The starting design is an antibody Fv directed at a WGR domain-containing protein from Gammaproteobacteria. Its heavy chain (HC) lies across the target's strands and an adjoining helix, and its light chain (LC) meets that helix. Every structure and binding effect described here is computed, and nothing has been measured.

Target: MRIYMQTPVAAGQTPRFCQLMLQRDLLGGWSLTRESGEQGRAGRIRRAHFARLDEAQAQFQQWRDKQLRLGYRIVYMEGMEMPT

Starting design: VH: QVQLVQSGAEVKKPGASVKVSCKASGYTFTKYDIHWVRQAPGQGLEWMGEIDPDAGTTNYNEKFKSRVTMTRDTSTSTVYMELSSLRSEDTAVYYCARESRSGALALWGQGTTVTVSS VL: DIQMTQSPSSLSASVGDRVTITCRASQGISNILAWYQQKPGKAPKLLIYSASSLHTGVPSRFSGSGSGTDFTFTISSLQPEDIATYYCQQYYTSPYTFGQGTKLEIK

Folding the sequences together gives this model.
């Protein structure tokens, strides 16, 4: 599962982005990654690991909803991806 | 060392405004959101709002939304909370707190006592 | 808003006792709950996040459990330095509300 969010574009300003990614990790758990920063540049990474999918999904939703309340808008989203 | 250091105690009259500062050091200021939490004498903790120091965007508790403004200055790694139209009920200790990776509040400032007396 | 109700509001226990504090959310918050310790005149300290995960440096006598609406915080063997007020907080949805607190005293 992946969501890409941005702040609204203001004249003469580079928008900020926030990307959330939930993936099954190769060791049998779930990895939740948040990348954020200035669009067009590499962002800052936060990671959290969960044994259970429902825990990881709850944290994903909390991070998504928090960013929405902070004025970010969803630009792109896709369903959950299983690690290979 | 990683810390949040707040401005000193304030005494205000009803109807005035107060602006509390919170300076971050020892970590990348823009990486983690800062929250404001207050505590009236002998009372529990009350969440006031949060700021994304990277984007400068805010999310306020509706209770305070008409009177609170949160800002940041990235050049000084400082967040500010301003509360206007003060009432005696606003007498409290005001804390800034930083999120952990999980979103819980792992790092707290020392608190700023604001006294509103008629 | 999600209301957080702690029980009891205060309790008194002896050193070595097992202490249990409960927190109930007015609606489901999954496991997105934290526990804090606050000593008089000090800022709160994070003990537990995600309902059951110990924050770095927190002694193993502290534990948490629960999901959904009902949460439990436990001190397995009370120590003198554990005298404090304890708060739960949901950070699932804004506003991120705290419980009213539980004051813990030594008999």
């Amino acid at each position: 599962m992946r969501i890409y969010m941005q702040t609204p574009v203001a004249a003469g300003q580079t928008p900020r982005f926030c990307q959330l990614m939930l993936q099954r990790d190769l060791l049998g758990g779930w990895s939740l990654t948040r990348e954020s920063g200035e669009q067009g540049r590499a962002g800052r990474i936060r990671r959290a690991h969960f044994a259970r999918l429902d825990e990881a999904q709850a944290q994903f939703q909390q991070w998504r909803d928090k960013q929405l309340r902070l004025g970010y808008r969803i630009v792109y989203m896709e369903g959950m991806e299983m690690p290979t | 060392q990683v810390q949040l250091v707040q401005s000193g105690a304030e005494v205000k009259k009803p109807g005035a405004s107060v602006k509390v500062s919170c300076k971050a050091s020892g970590y990348t200021f823009t990486k983690y959101d800062i929250h404001w939490v207050r505590q009236a004498p002998g009372q529990g903790l009350e969440w006031m709002g949060e700021i994304d120091p990277d984007a400068g965007t805010t999310n306020y508790n509706e209770k305070f939304k008409s009177r609170v403004t949160m800002t940041r200055d990235t050049s000084t790694s400082t967040v500010y909370m301003e509360l206007s139209s003060l009432r005696s009920e606003d007498t409290a200790v005001y804390y800034c707190a930083r999120e952990s990776r999980s979103g819980a509040l792992a790092l707290w400032g020392q608190g700023t006592t604001v006294t509103v007396s008629s | 808003d999600i209301q957080m109700t702690q029980s009891p509001s205060s309790l008194s226990a002896s050193v070595g006792d097992r202490v249990t504090i409960t927190c109930r959310a007015s609606q489901g918050i999954s496991n997105i709950l934290a526990w804090y310790q606050q000593k008089p005149g000090k800022a709160p300290k994070l003990l537990i996040y995600s309902a059951s995960s110990l924050h770095t440096g927190v002694p193993s006598r502290f534990s948490g459990s629960g999901s959904g609406t009902d949460f439990t915080f436990t001190i397995s063997s009370l120590q003198p330095e554990d005298i404090a007020t304890y708060y739960c907080q949901q950070y699932y949805t804004s506003p991120y509300t705290f419980g009213q607190g539980t004051k813990l005293e030594i008999k």

Numbering runs sequentially along each chain, and residues without an HC or LC prefix belong to the target.

The site is rich in positive charge. HC D33, HC E50 and HC E99 form salt bridges with K66, HC E99 also pairs with R46, and HC D54 pairs with R16. The second HC loop gathers around the hydrophobic L70, while the LC touches A58, Q59, Q62 and R69.

## Variant 1

What does HC K31R + HC Y32R + HC D54T do to the starting design?

It makes a far poorer predicted binder, with no reliable pose. Originally HC K31 rests against R44, HC Y32 against R46, and HC D54 pairs with R16. The swaps put arginines opposite arginines and remove an acid, so charge repulsion is a plausible cause, though no single swap can be blamed.

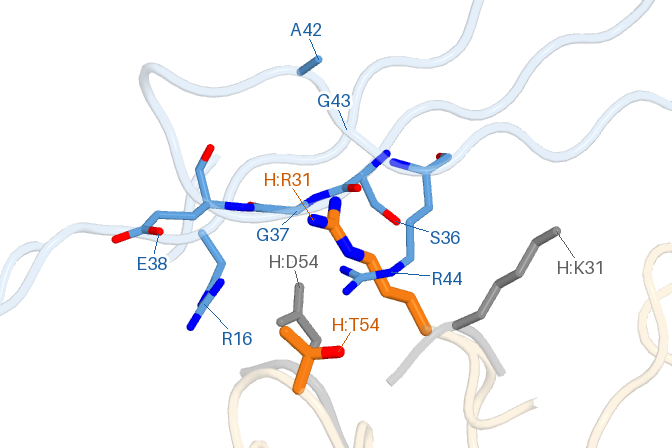
HC D54T and HC K31R are overlaid on the earlier pose near R16, E38 and R44, with old side chains gray, new ones orange and target residues blue. In every panel, a dashed line is a polar contact in that particular model; the discussion ignores those that don't recur across predictions.

## Variant 2

How does HC K31I + HC R101L fare?

The calculation strongly disfavors it. Hydrophobic side chains replace HC K31, which leans on R44, and HC R101, which only grazes R46, R47 and W63. The variant cannot be placed with confidence, and those modest starting contacts do not explain so large a loss.

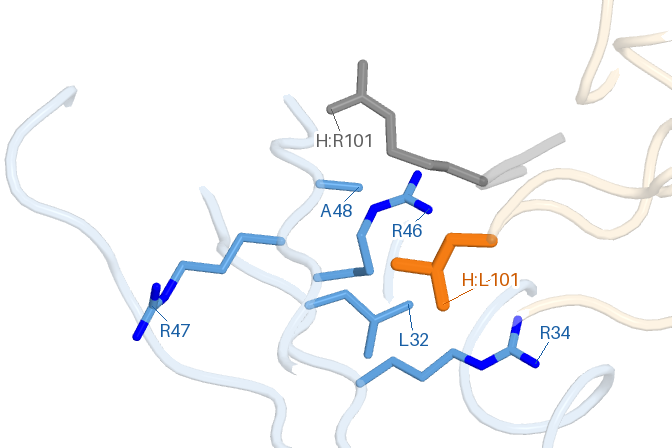
HC R101L is shown with R34, R46 and R47.

## Variant 3

What follows from HC D33A + HC A55L?

This variant is predicted to bind much more weakly, and its pose is uncertain. Alanine cannot keep the salt bridge from HC D33 to K66, while leucine adds bulk where HC A55 fits against R16 and Y72. Lost charge pairing, crowding or both could be responsible.

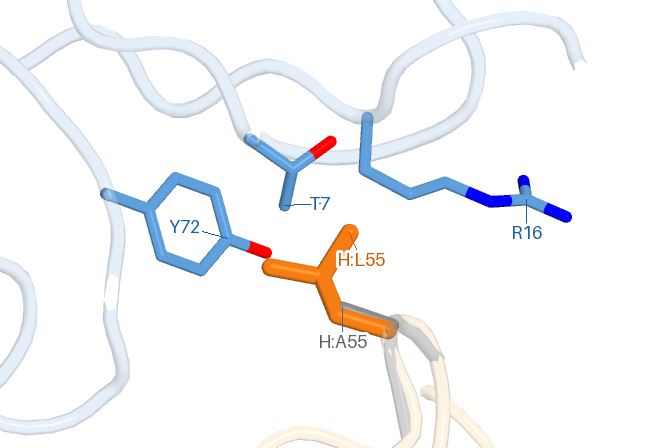
HC A55L is laid onto the earlier pose beside T7, R16 and Y72.

## Variant 4

Does the single swap LC S94V change the prediction?

Yes, the variant is less likely to bind, by the model. LC S94 lies against R69, and no dependable pose emerges with valine there. A small polar side chain may suit this charged neighbor better than a branched hydrophobic one.

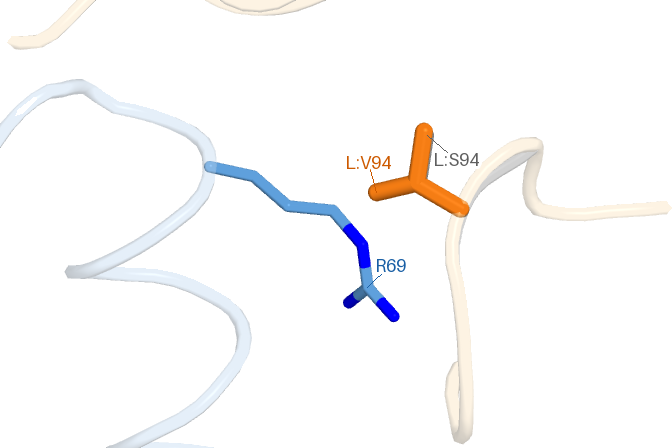
LC S94V appears next to R69, superimposed on the earlier pose.

## Variant 5

Where does HC D52N + HC D54Y + HC S102T leave the design?

It becomes a much poorer predicted binder, without a settled pose. HC D52 normally touches L70 and hydrogen-bonds to Y72, HC D54 pairs with R16, and HC S102 bonds to Q59 through its backbone. Removing two acids from a loop facing a basic surface is a likely cost, although the swaps are not separated.

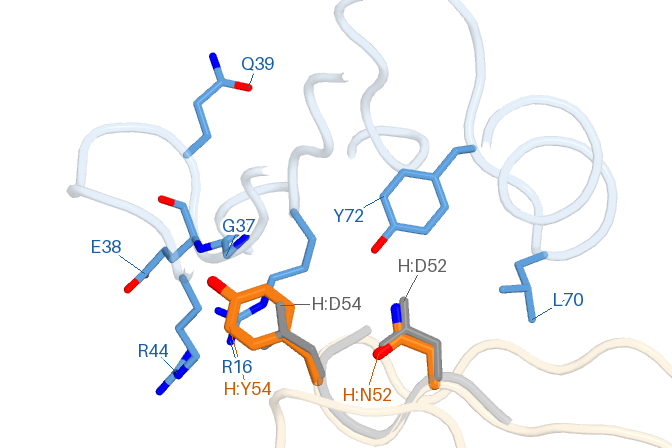
HC D54Y and HC D52N are overlaid on the earlier pose near R16, R44, L70 and Y72.

## Variant 6

How does the model judge HC E50G + HC T58H + LC S30D?

It finds binding far less likely and offers no clear placement. HC T58 only brushes R69 and L70, as LC S30 does A58, whereas HC E50 both pairs with K66 and presses on L70. Glycine can do neither job, which makes it a natural suspect without clearing the other swaps.

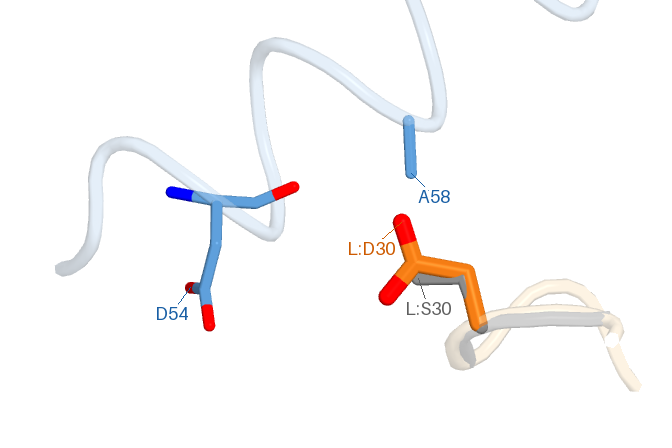
LC S30D is laid onto the earlier pose near target residues D54 and A58.

## Variant 7

What is the effect of HC S102T + LC S30Y + LC T93E?

The variant is predicted to bind much more tightly and becomes the incumbent, the design on which further swaps are made. LC Y30 packs against A58, which serine hardly reached. HC T102 keeps the backbone hydrogen bond to Q59, while LC E93 gives up the threonine's bond to R69 and finds no steady partner.

Elsewhere, HC K31 gains a hydrogen bond to the I45 backbone and HC R101 settles against R46. An aromatic ring covering the small A58 side chain is an appealing explanation, but the credit belongs to the three swaps together.

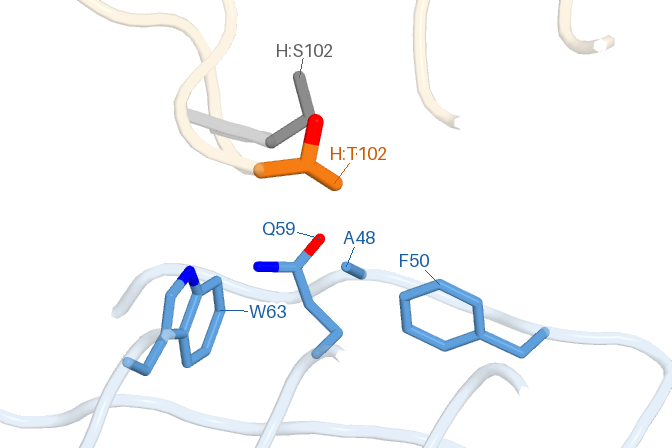
HC S102T is shown among A48, F50, Q59 and W63.

## Variant 8

How does HC D54I + HC T58S + LC I32L compare with the incumbent?

It is heavily disfavored by the calculation, and its pose is unresolved. Isoleucine cannot form the salt bridge that HC D54 makes with R16. HC T58 is peripheral, but LC I32 sits against A58 and Q62, where even leucine's different branching might disturb the fit.

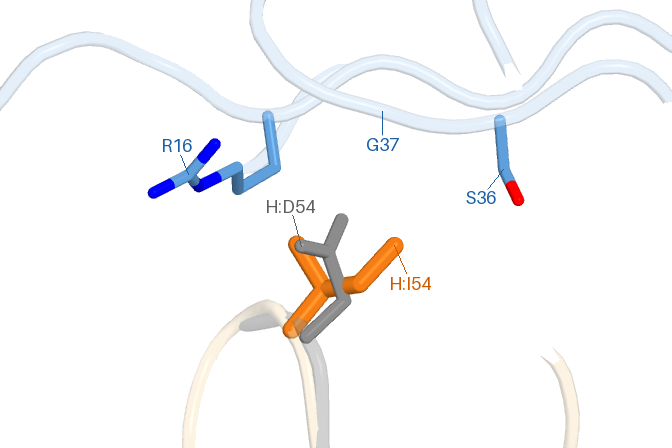
HC D54I is superimposed on the earlier pose beside R16, S36 and G37.

## Variant 9

What happens with HC R101Y alone?

Predicted binding is about the same, so the incumbent stays. Tyrosine lies against R46 as arginine did and adds a backbone hydrogen bond to R34, while HC K31 also comes to pack against R46. The position appears to tolerate a different large side chain, and extra contacts need not bring a net gain.

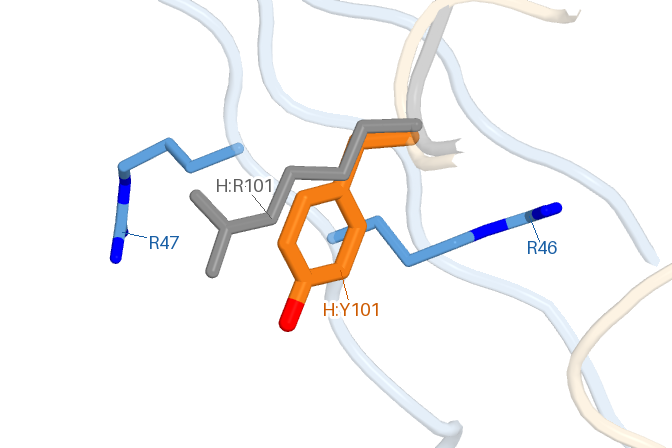
HC R101Y appears with R46 and R47.

## Variant 10

What comes of HC Y32V + HC D52S + HC N59D?

The result is a far poorer predicted binder that the model cannot place reliably. Valine removes the ring that HC Y32 lays on R46, and serine may be too short to reach L70 and Y72 as HC D52 does. An acid replacing HC N59, beside R69, looks complementary, yet any benefit fails to rescue the combination.

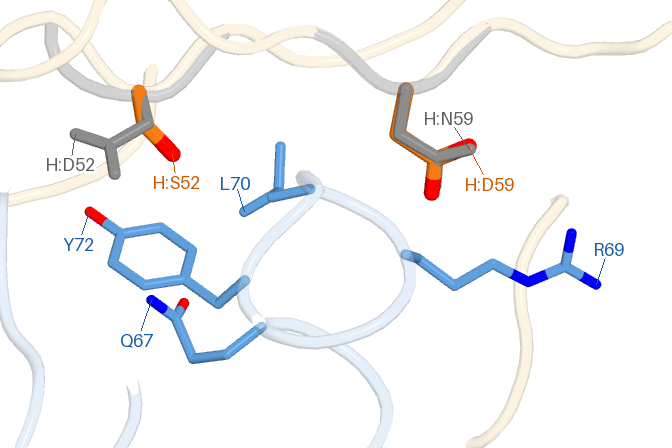
HC D52S and HC N59D are overlaid on the earlier pose near R69, L70 and Y72.

## Variant 11

How do two threonines, HC D33T + LC I32T, affect the design?

Binding is predicted to be much weaker, with no trustworthy pose. One swap removes the charge that HC D33 offers K66, and the other shrinks the hydrophobic surface that LC I32 offers A58 and Q62. Each chain may thus lose part of its hold on the helix.

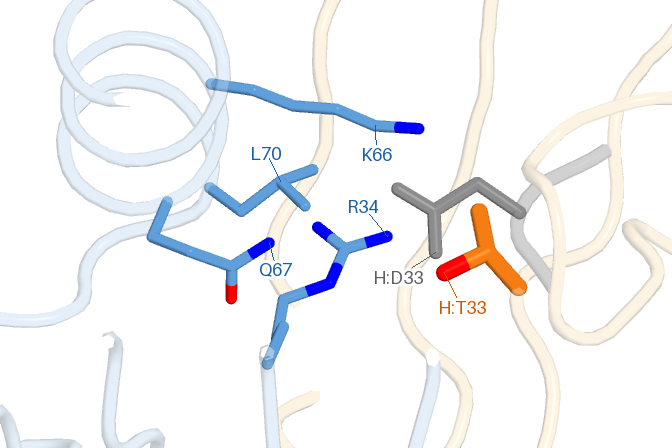
HC D33T is shown with R34, K66, Q67 and L70.

## Variant 12

What does the calculation make of HC S100T + LC I32K?

It disfavors the pair by a wide margin and leaves the pose in doubt. HC S100 scarcely meets R46 in the incumbent, whereas LC I32 is seated on A58 and Q62. Putting a charge into that seat could be costly, though threonine's added branch might also disturb the third HC loop.

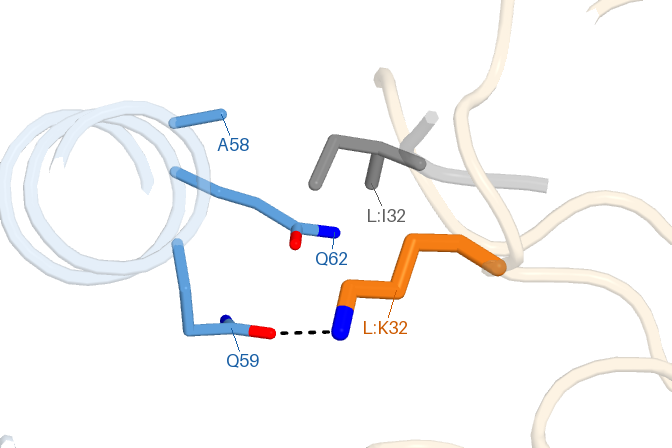
LC I32K appears beside A58, Q59 and Q62.

## Variant 13

Where does HC D54Q + LC I32P + LC Y92R stand?

By the model, it is far less likely to bind, and no firm pose is found. Glutamine lacks the charge that pairs HC D54 with R16, and proline constrains the backbone where LC I32 meets A58 and Q62. LC Y92 only skims Q62, but arginine there adds positive charge near a basic site. Any of these could contribute.

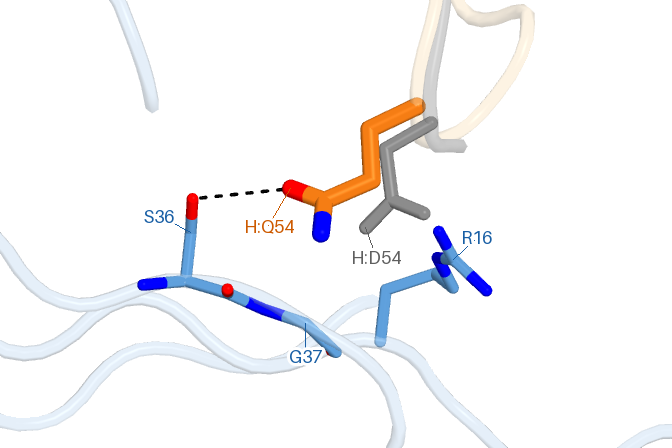
HC D54Q is shown with R16, S36 and G37.

## Variant 14

How much does HC K31G matter?

Predicted binding is essentially unchanged, and the incumbent is kept. Glycine loses the lysine's packing against R44 and its hydrogen bond to the I45 backbone, but retains the bond from its own backbone to R46. The lysine's contacts may be worth little, or may be offset by the cost of its charge among arginines.

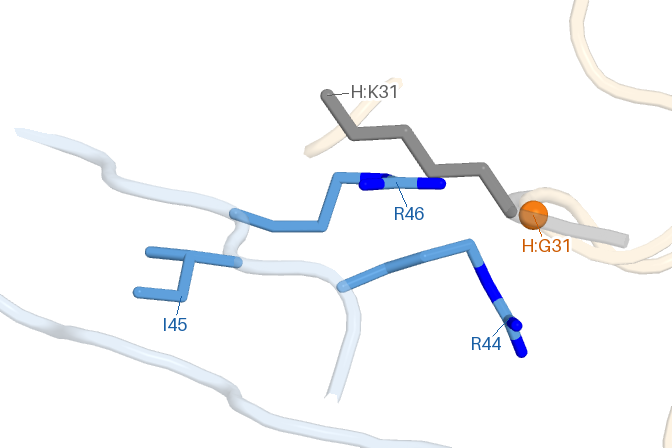
HC K31G appears alongside R44, I45 and R46.

## Variant 15

What is the consequence of HC T57I?

This variant is predicted to bind far more weakly. The HC T57 hydroxyl hydrogen-bonds to the backbone of L70, whereas isoleucine can only rest against that residue. HC E50 and HC D52 also lose their packing on L70, and HC T28 leaves R44. A new salt bridge from HC D54 to R44 does not compensate, which suggests that the hydroxyl helps position the whole loop.

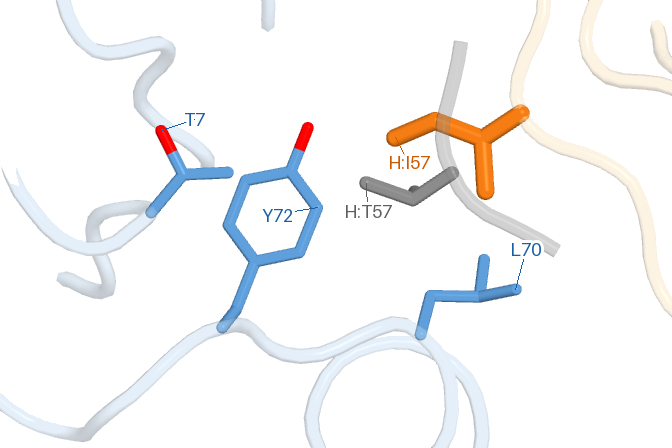
HC T57I is shown near T7, L70 and Y72.

## Variant 16

What does the charge reversal HC R101E bring?

It gives a better predicted binder, which becomes the incumbent. Glutamate keeps the packing against R46, and the backbones of both HC E101 and HC S100 now hydrogen-bond to that arginine. No new salt bridge appears, so the gain may reflect general charge complementarity and a better-seated loop. Since neutral tyrosine made no difference here, simply removing the positive charge seems insufficient.

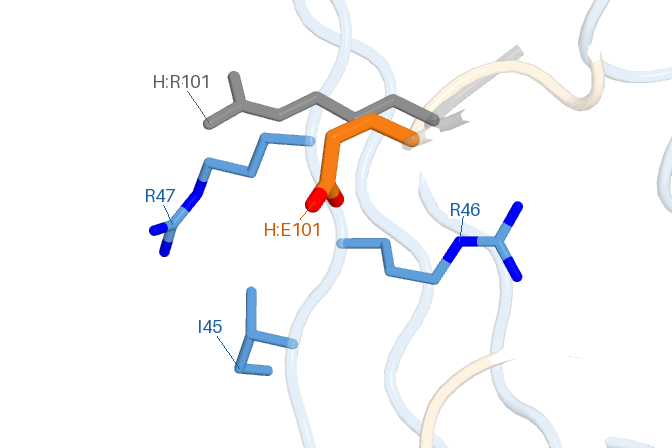
HC R101E appears with I45, R46 and R47.

## Variant 17

How does HC D33E + HC E50I turn out?

The calculation favors it, and both swaps enter the incumbent. Where HC D33 paired only with K66, the longer HC E33 reaches R34, R46 and K66 and also touches L70. HC I50 surrenders a salt bridge to K66 but packs against both K66 and L70. HC E99 gains packing on K66, while HC A55 slips off Y72.

The pair seems to divide the work, with one acid serving several bases and a hydrophobic neighbor covering nonpolar surface. Neither swap is tested alone.

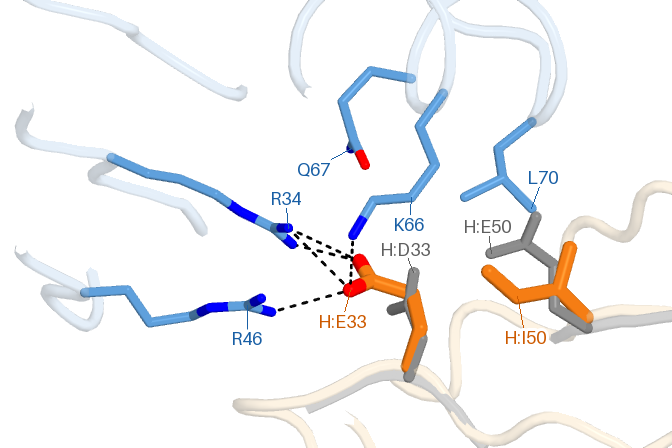
HC D33E and HC E50I are shown among R34, R46, K66 and L70.

## Variant 18

What results from HC K31I + HC E101L?

The variant is a poorer predicted binder, so the incumbent stands. HC I31 still lies against R44 and R46 but loses the hydrogen bond to I45. HC L101 keeps its contacts with R46 and adds a backbone bond to W63, while HC E33 parts from L70 and LC N31 from E55. Because HC K31G lost the I45 bond without penalty, the missing acid or a poorly suited isoleucine is the likelier cause.

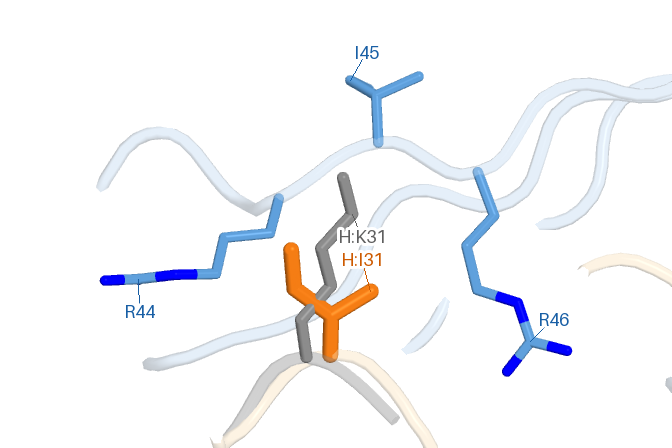
HC K31I appears beside R44, I45 and R46.

## What the target wants

The best design overall is variant 17, a far better predicted binder than the start. It carries HC D33E + HC E50I + HC R101E + HC S102T + LC S30Y + LC T93E.

Final design: VH: QVQLVQSGAEVKKPGASVKVSCKASGYTFTKYEIHWVRQAPGQGLEWMGIIDPDAGTTNYNEKFKSRVTMTRDTSTSTVYMELSSLRSEDTAVYYCARESETGALALWGQGTTVTVSS VL: DIQMTQSPSSLSASVGDRVTITCRASQGIYNILAWYQQKPGKAPKLLIYSASSLHTGVPSRFSGSGSGTDFTFTISSLQPEDIATYYCQQYYESPYTFGQGTKLEIK

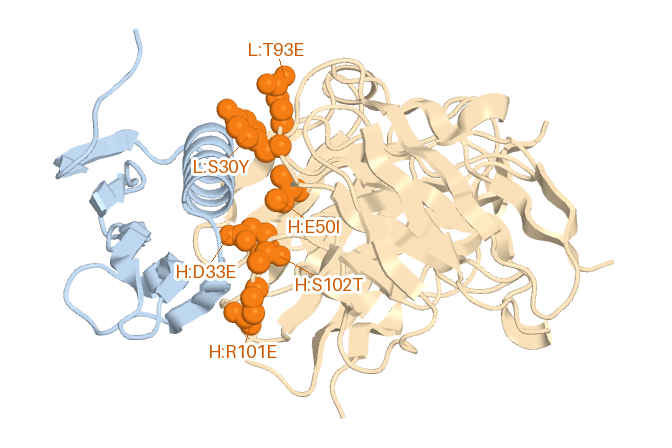
The whole final complex is shown with the target pale blue, the binder pale orange and the side chains that differ from the start as orange spheres.

The predictions favor well-placed acids facing the target's basic residues: HC E33 and HC E99 around R46 and K66, HC D54 at R16 and R44, and HC E101 beside R46. Not every acid is needed, since hydrophobic HC I50 is favored in company with HC E33. Around L70, the model prefers the hydroxyl of HC T57, and the best design retains HC D52 with its bond to Y72.

Packing comes from HC Y32 on R46 and from LC Y30 and LC I32 around A58, while HC T102 and LC Y91 hold the helix through backbone hydrogen bonds. The HC K31 side chain appears dispensable.

The predictions argue against hydrophobic replacements for HC T57 or LC S94. With less certainty, because the swaps come in groups, they also argue against adding positive charge, removing the acids at HC positions 33, 52 and 54, or replacing HC Y32 or LC I32.